# Replacements in a minibinder against pyridoxamine 5'-phosphate oxidase

The target is pyridoxamine 5'-phosphate oxidase from Cellulomonas.

Target sequence: MATTPDAALASVRDALAAATTRRTPFTLASLATASADGAPRSRSVILRAWDVDRAVLGIATDARSAKVREIRADPRVALVVWDDDTQVQVRLEGRAAVLEDADERRRRWDALGTRSRRGYATLAAPGTPVDPGGTPAQDDDEAAWFGRFAWVEVAVDRVDRLDLSTDPHDRVVAERDGAGWRARRVAP

Starting binder sequence: DRWEFIAEIERLKEEIKKLPPEDQEEFREIINFLEEYLEEGDDDEEIFINYIRYIRRLIEEARH

Computed backbone of the complex, before any changes:
Amino acid sequence: MATTPDAALASVRDALAAATTRRTPFTLASLATASADGAPRSRSVILRAWDVDRAVLGIATDARSAKVREIRADPRVALVVWDDDTQVQVRLEGRAAVLEDADERRRRWDALGTRSRRGYATLAAPGTPVDPGGTPAQDDDEAAWFGRFAWVEVAVDRVDRLDLSTDPHDRVVAERDGAGWRARRVAP
Amino acid sequence: DRWEFIAEIERLKEEIKKLPPEDQEEFREIINFLEEYLEEGDDDEEIFINYIRYIRRLIEEARH
């Protein structure tokens, strides 16, 4: 039985809630940003939070990273998640912002696990060339680690769900419409 | 099996080292995420295999 457009949208919302409270195939996403020279850039990110009422995703990353600079210059982003088990792809589009509220940034930092926080110990910014035989220098200054931490929020305004498990494939697009959403079936 | 998962992560790290430095950085957060997952004692084999498959695909794409 084909999924109704509204049910397809609801299933995406439920999957994002699961991906950010547990670990699911949707927890790892590809994030696309625009670089200053117009080139598209993408990399993997870990989805850490989902506010279903505001349709906002949360991502932890290094404040010194290219993605943070790119988002600050051009907030338009896209995300793709894929579940090989269910054969479902979801594309998300929206606008990203780097969280500026210090108390909320601290709360997001405190919620990270110990290994995730240690990822910020590297003194050099992400992507900085290192000597071929060298290990990037790290410090034990946890206050400095927090200073390298950024929380990025993506306000999602378009959802595109493609289900490849059915014949024909099922595709539903939903777009933000005021306070609500308008979902429709489209050609796959 | 936890030790097999640890071995898979170490194998991924060796493959990542073969990439240009700027591409290696892309994987740092993901590898930390996998290691944290194993340390927390959640060993759902299906999800771990899914993550490994995903990351191997990304490494292959980075090789061009």
């Amino acid at each position: 039985m084909a999924t109704t457009p509204d049910a397809a949208l609801a299933s995406v919302r439920d999957a994002l809630a699961a991906a950010t409270t547990r670990r699911t195939p949707f927890t790892l996403a590809s994030l696309a940003t625009a670089s200053a020279d117009g080139a598209p850039r993408s990399r993997s990110v870990i989805l850490r939070a989902w506010d279903v009422d505001r349709a906002v995703l949360g991502i932890a990353t290094d404040a010194r990273s290219a993605k943070v600079r790119e988002i600050r210059a051009d907030p338009r982003v896209a995300l793709v998640v894929w579940d090989d088990d269910t054969q479902v792809q979801v594309r998300l589009e929206g606008r990203a912002a780097v969280l500026e509220d210090a108390d909320e940034r601290r709360r997001r930092w405190d919620a990270l696990g110990t290994r995730s926080r240690r990822g910020y110990a590297t003194l050099a910014a992400p992507g900085t060339p290192v000597d071929p035989g060298g290990t990037p220098a790290q410090d034990d200054d946890e206050a400095a680690w927090f200073g390298r931490f950024a929380w990025v929020e993506v306000a999602v305004d378009r959802v595109d769900r493609l289900d490849l498990s059915t014949d024909p494939h099922d595709r539903v697009v939903a777009e933000r419409d005021g306070a609500g959403w308008r979902a429709r079936r489209v050609a796959p | 099996d936890r030790w097999e998962f640890i071995a898979e992560i170490e194998r991924l790290k060796e493959e990542i080292k073969k990439l240009p430095p700027e591409d290696q950085e892309e994987f740092r957060e993901i590898i930390n995420f996998l290691e944290e997952y194993l340390e927390e004692g959640d060993d759902d084999e299906e999800i771990f295999i899914n993550y490994i498959r995903y990351i191997r695909r990304l490494i292959e794409e980075a090789r061009h």

Every structure and binding outcome described here comes from computation rather than experiment.

## Lys18Tyr

Binder Lys18, in helix 1, has no persistent contact with the target. With Lys18Tyr, predicted binding comes out stronger than for the starting design. The tyrosine lies against target Pro132 and Gly133, binder Lys17 gains a backbone hydrogen bond to that glycine, and binder Pro21 reaches target Gly127. A flat ring probably suits this exposed stretch of loop and may steady the neighbouring contacts. This candidate becomes the baseline.

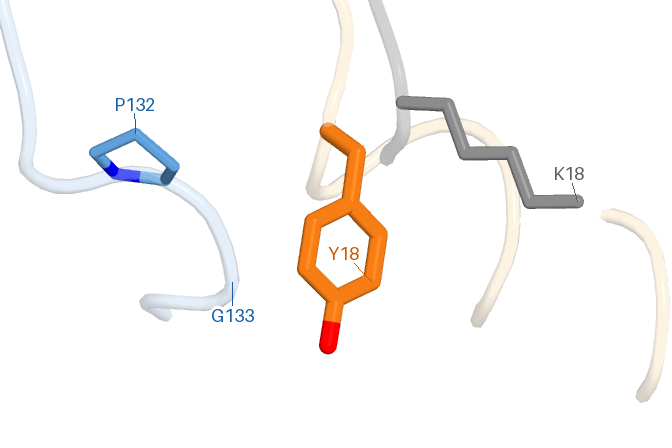
Lys18Tyr beside target Pro132 and Gly133, with the old side chain gray, the new one orange and target residues blue. Dashes in these pictures mark polar contacts in a single prediction; the description keeps to bonds found in a majority of the models.

## Ile30Gln

Binder Ile30, in helix 2, only grazes the target strand residues Leu28 and Ser44. Should Ile30Gln be made, recognition of the target is predicted to deteriorate sharply. No reliable bound arrangement emerges, so the glutamine cannot be assigned contacts. The light contacts of isoleucine hardly explain so large a loss; a polar amide may be costly to bury here, or may disturb the binder's own core. Ile30 stays.

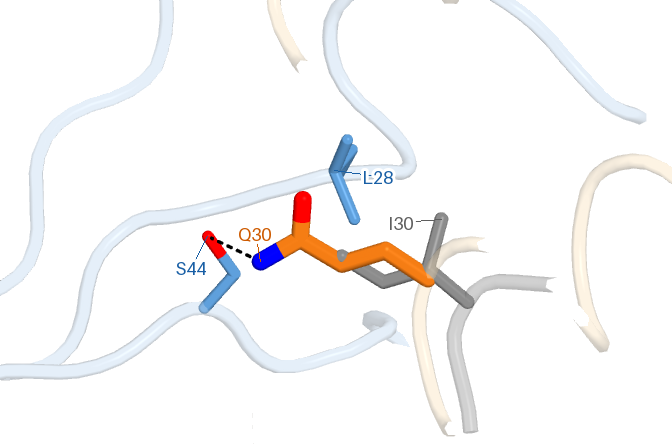
Ile30Gln with target Leu28 and Ser44.

## Glu36Asp

Binder Glu36, in helix 2, rests against target Gly113 and Arg115 and hydrogen-bonds to the Gly113 backbone and to Ser116. The Glu36Asp variant, set against the baseline, is a stronger binder in the model. Aspartate gives up the Gly113 hydrogen bond, keeps the other contacts and bonds to the backbone of target Thr114, Arg115 and Ser116. These residues begin a helix, where free backbone NH groups welcome a carboxylate, and the shorter side chain appears better placed to cap it. Asp36 joins the baseline.

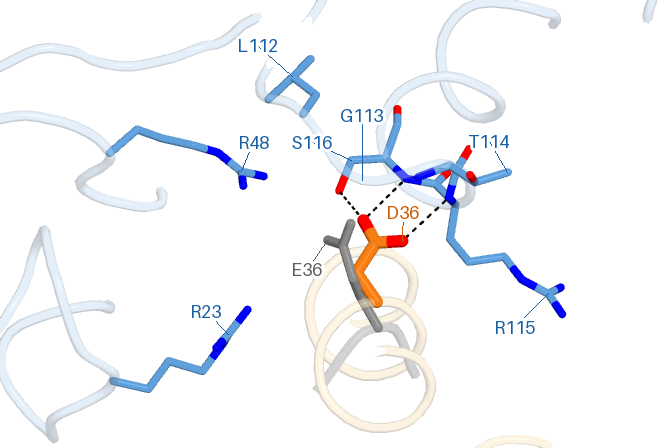
Glu36Asp with target Gly113, Thr114, Arg115 and Ser116.

## Ile47Leu

Binder Ile47, in helix 3, sits against target Arg23, Thr24 and Pro25. The Ile47Leu mutant is expected to bind about as well as the baseline. Leucine covers the same residues, although binder Glu39 no longer leans on target Arg115. The patch seems indifferent to where this aliphatic side chain branches. The baseline is unchanged.

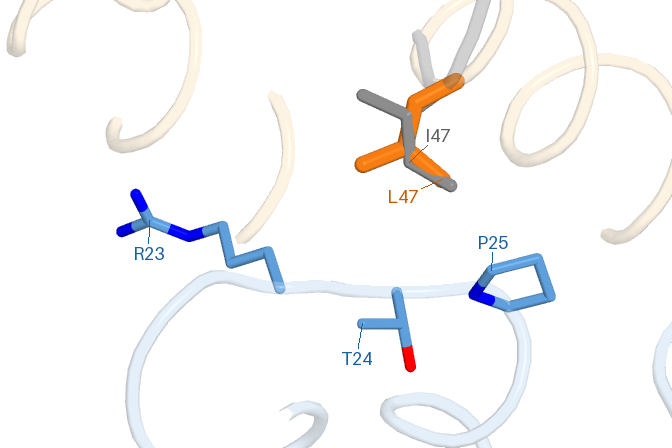
Ile47Leu with target Arg23, Thr24 and Pro25.

## Glu26Ile/Asp36Tyr/Glu40Arg

These replacements fall on acidic residues of binder helix 2. Glu26 contacts target Arg43 and hydrogen-bonds to Ser44, Asp36 caps the target helix at Thr114, and Glu40 forms a salt bridge with target Arg23. Predicted affinity for the triple variant is greatly reduced, and the binder finds no dependable position on the target. Isoleucine cannot make side-chain hydrogen bonds, tyrosine is a bulky substitute for a cap, and arginine would face another positive charge. Any of these could be responsible. None is kept.

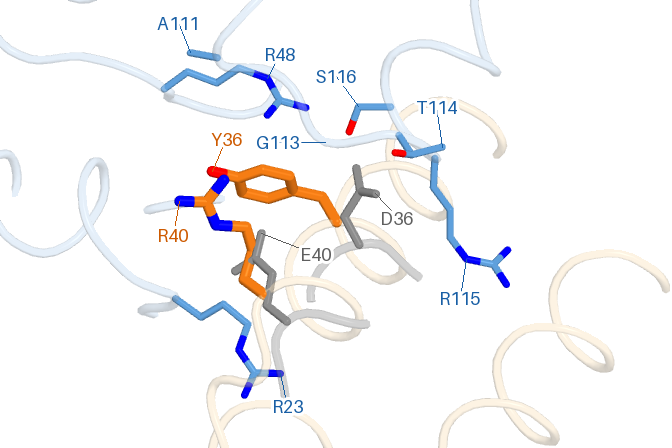
Asp36Tyr and Glu40Arg near target Arg23, Gly113, Thr114, Arg115 and Ser116.

## Ile47Leu/Tyr54His/His64Gln

Binder Ile47 covers target Arg23 to Pro25, while Tyr54, also in helix 3, touches target Leu28 and Ser44 and hydrogen-bonds to the serine. The binder's terminal His64 has no lasting target contact. Adding Ile47Leu/Tyr54His/His64Gln should leave computed binding about the same. Leu47 keeps the isoleucine's partners, Gln64 stays free, and His54 merely brushes target Leu28. The bond to Ser44 therefore seems dispensable in this setting. The baseline stands.

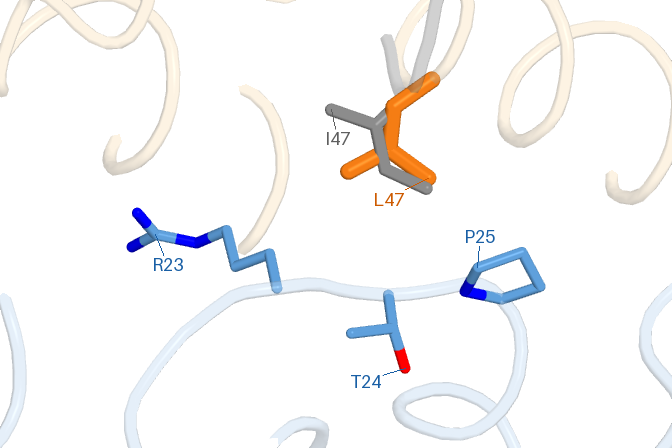
Ile47Leu with target Arg23, Thr24 and Pro25.

## Phe33Ala

Binder Phe33, midway along helix 2, nestles among target Arg23, Thr27, Leu28 and Ile46. With Phe33Ala, modelled binding comes out weaker than for the baseline. Alanine reaches only Ile46. Binder Ile30 gains contact with target Leu28, but binder Tyr54 loses its bond to Ser44 and binder Glu39 its close contact with Arg115. A methyl group probably leaves this largely nonpolar hollow underfilled. Phe33 is retained.

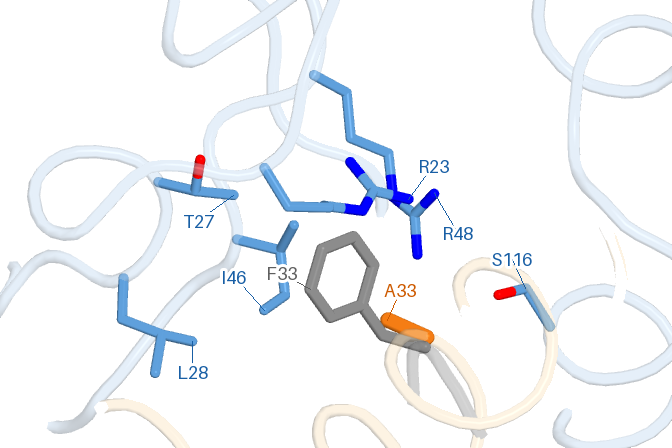
Phe33Ala among target Arg23, Thr27, Leu28 and Ile46.

## Glu25Gln

Binder Glu25, in helix 2, lies against Pro126 in a target loop. Should Glu25Gln be made, predicted recognition continues essentially unaltered. Glutamine makes the same contact, which presumably depends on the side chain's shape more than its charge. The replacement is not adopted.

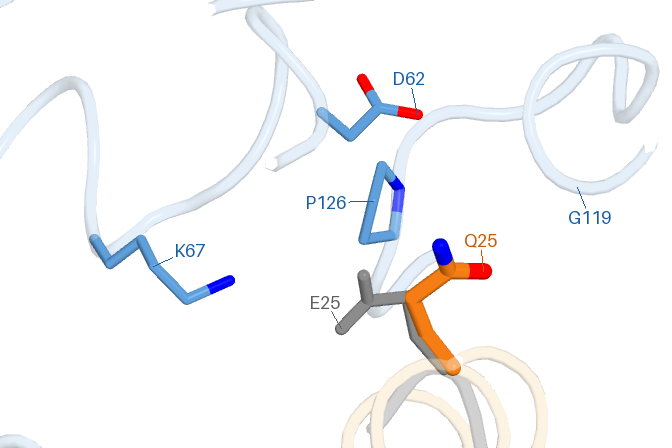
Glu25Gln near target Asp62, Lys67, Gly119 and Pro126.

## Pro21Tyr/Phe33Tyr/Tyr51Phe

Binder Pro21, early in helix 2, meets target Gly127, Thr128 and Pro129, and binder Phe33 fills the hollow by target Leu28 and Ile46. Binder Tyr51, in helix 3, touches target Arg23, Thr24 and Leu28 and hydrogen-bonds to the Thr24 backbone. The triple variant is predicted to be roughly equivalent to the baseline as a binder.

Tyr21 trades target Pro129 for Val130. Tyr33 loses target Leu28 but reaches Arg48 and hydrogen-bonds to Arg23, while Phe51 gives up its hydrogen bond and adds target Thr27. Keeping rings at 33 and 51 may be what matters, though gains and losses could also cancel. The baseline remains as it was.

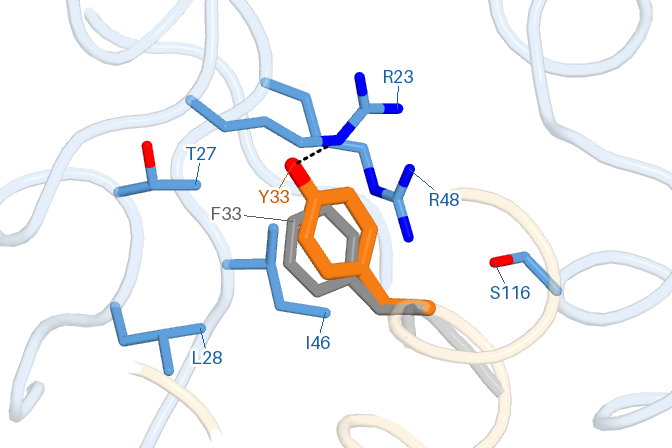
Phe33Tyr among target Arg23, Thr27, Leu28, Ile46 and Arg48.

## Glu26Asp/Ile47Leu/Leu58Glu

Binder Glu26 contacts target Arg43 and Ser44, bonding to the serine's backbone and side chain. Binder Ile47 covers target Arg23 to Pro25, and Leu58, in helix 3, just reaches target Ser44. This triple mutant is expected to bind more avidly than the baseline.

Asp26 releases Ser44, stays against Arg43 and forms a salt bridge with target Lys67. Binder Glu29 also gains a bridge to Lys67, along with a hydrogen bond to target Thr61, while binder Pro21 loses target Pro129. Leu47 and Glu58 keep their predecessors' contacts. Since Ile47Leu alone was neutral earlier, the acidic pair around Lys67 is a plausible explanation, but no candidate isolates Glu26Asp from Leu58Glu. All three replacements enter the baseline.

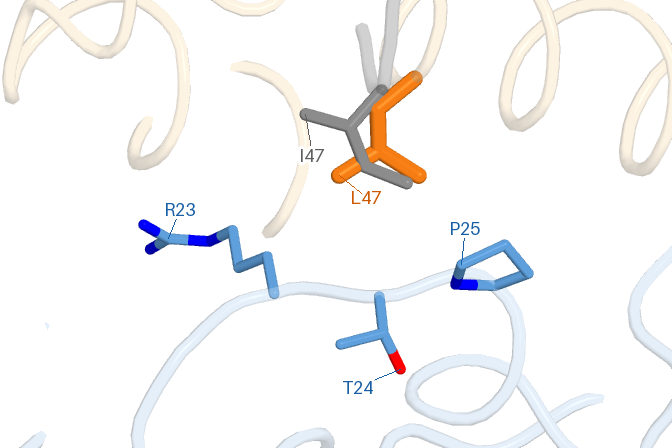
Ile47Leu with target Arg23, Thr24 and Pro25.

## Glu8Leu/Glu25Gln/Arg63Leu

Binder Glu8, in helix 1, and Arg63, in helix 3, do not engage the target. Binder Glu25 touches target Pro126 and now lies near the similarly charged target Asp62. Predicted affinity is about maintained with these replacements. Neither leucine finds the target, and Gln25 keeps Pro126 while removing the like-charge pairing, which suggests that the repulsion is mild. None is carried forward.

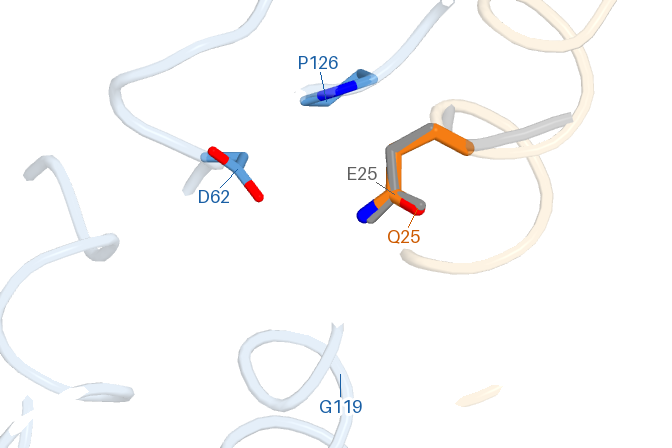
Glu25Gln near target Asp62, Gly119 and Pro126.

## Glu25Gln/Asn32Ala/Glu61Ala

Binder Glu25 sits by target Pro126 and Asp62, binder Asn32 leans from helix 2 onto target Arg115, and binder Glu61, in helix 3, makes no stable target contact. Adding Glu25Gln/Asn32Ala/Glu61Ala should make little difference to modelled binding.

Gln25 adds a hydrogen bond to the target Gly119 backbone, Ala32 still touches Arg115, and Ala61 stays clear. Binder Pro21 regains target Pro129 and binder Glu58 bonds to target Ser44, but binder Glu29 loses its bridge to Lys67 and binder Ile55 its contact with Leu28. These shifts may offset one another. The baseline is kept.

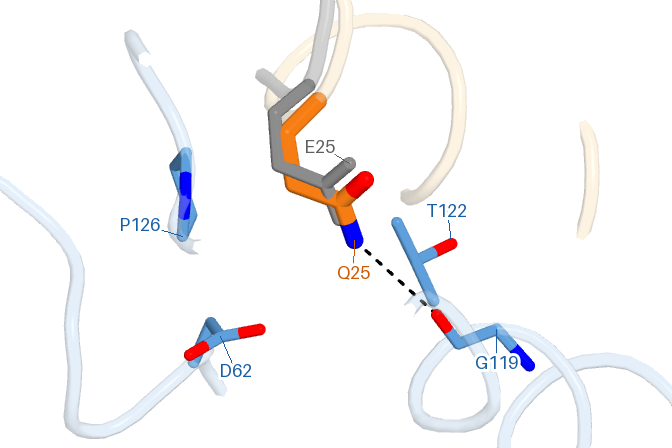
Glu25Gln near target Asp62, Gly119, Thr122 and Pro126.

## Glu29Trp

Binder Glu29, in helix 2, hydrogen-bonds to target Thr61 and the Asp62 backbone and pairs with target Lys67. With Glu29Trp, predicted binding comes out far weaker than for the baseline. Tryptophan lies against target Tyr120 and makes none of the polar contacts. Binder Ile30 also loses target Val45, although binder Pro21 recovers Pro129. The bulky, uncharged ring is apparently a poor exchange for a carboxylate held by a polar network. Glu29 stays.

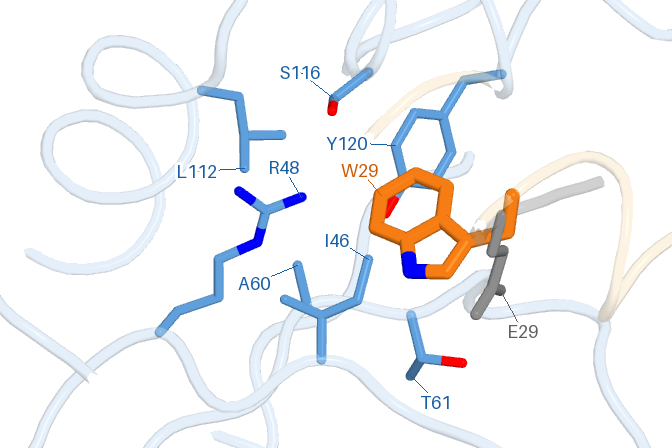
Glu29Trp near target Ile46, Arg48, Thr61 and Tyr120.

## Asn32Ala/Asn50Lys/Tyr54His

Binder Asn32 contacts target Arg115, and binder Asn50, in helix 3, skims target Asp85. Binder Tyr54 rests on target Leu28 and bonds to Ser44. Should these replacements be made, recognition is predicted to stay about level. Ala32 only brushes target Arg115 and Ser116, Lys50 forms a salt bridge with Asp85, and His54 preserves both tyrosine interactions. Binder Glu58 also bonds to target Ser44. The new bridge may be too exposed to help much, or may be offset by looser contact at 32. The candidate is not adopted.

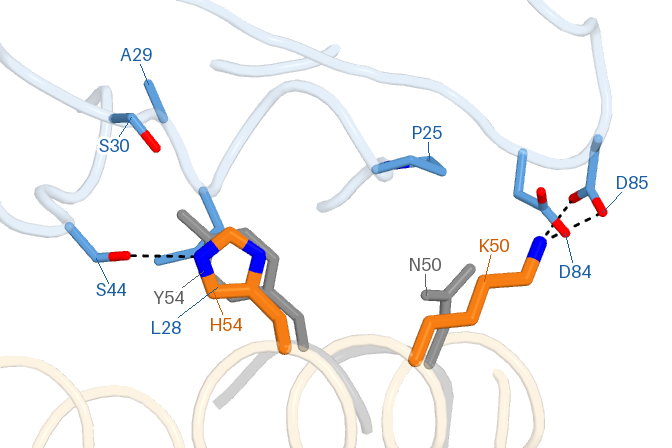
Tyr54His and Asn50Lys near target Leu28, Ser44, Asp84 and Asp85.

## Glu61Ala

Binder Glu61, late in helix 3, has no regular partner on the target. The Glu61Ala variant is computed to bind about as well as the baseline. Alanine is equally uninvolved, as expected for a position outside the interface. Glu61 remains.

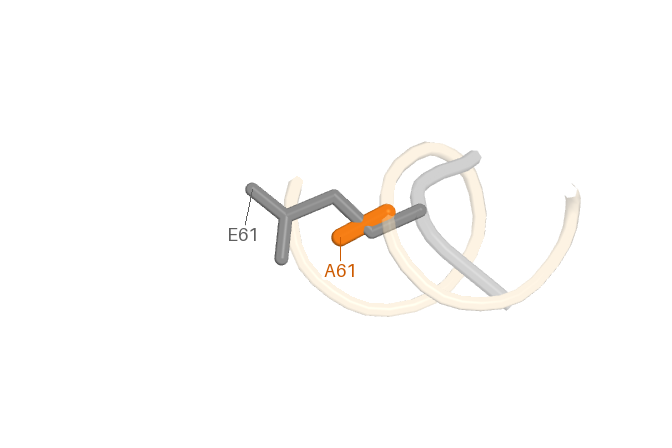
Glu61Ala, with no target residue close enough to be drawn.

## The resulting design

The best design carries Lys18Tyr/Glu26Asp/Glu36Asp/Ile47Leu/Leu58Glu. It is predicted to bind far more strongly than the starting design, and its interface is modelled with confidence.

Final binder sequence: DRWEFIAEIERLKEEIKYLPPEDQEDFREIINFLEDYLEEGDDDEELFINYIRYIRREIEEARH

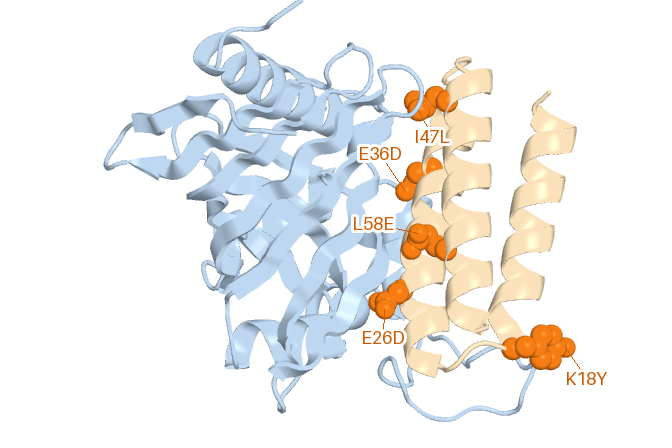
The whole final complex, with the target pale blue, the binder pale orange and side chains that differ from the start as orange spheres.

## What the predictions favor

The predictions favor a binder whose helix 2 presents a nonpolar centre flanked by acids. At the centre, binder position 30 suits isoleucine and position 33 an aromatic ring, both facing target Leu28 and Ile46. On one side, aspartate at 36 caps the target helix beginning at Thr114, while binder Glu39 and Glu40 pair with target Arg115 and Arg23. On the other, binder Glu29 bonds to target Thr61 and shares Lys67 with binder Asp26. Tyrosine at binder position 18 extends the interface to the target loop around Gly133.

Helix 3 appears more permissive, accepting isoleucine or leucine at 47 and, in combined variants, phenylalanine at 51 or histidine at 54. Neutralizing binder Glu25 or altering positions outside the interface brings no clear predicted gain. The changes to avoid are glutamine at 30, alanine at 33, tryptophan at 29, and the joint replacement of the acids at 26, 36 and 40 with nonpolar, bulky or basic side chains.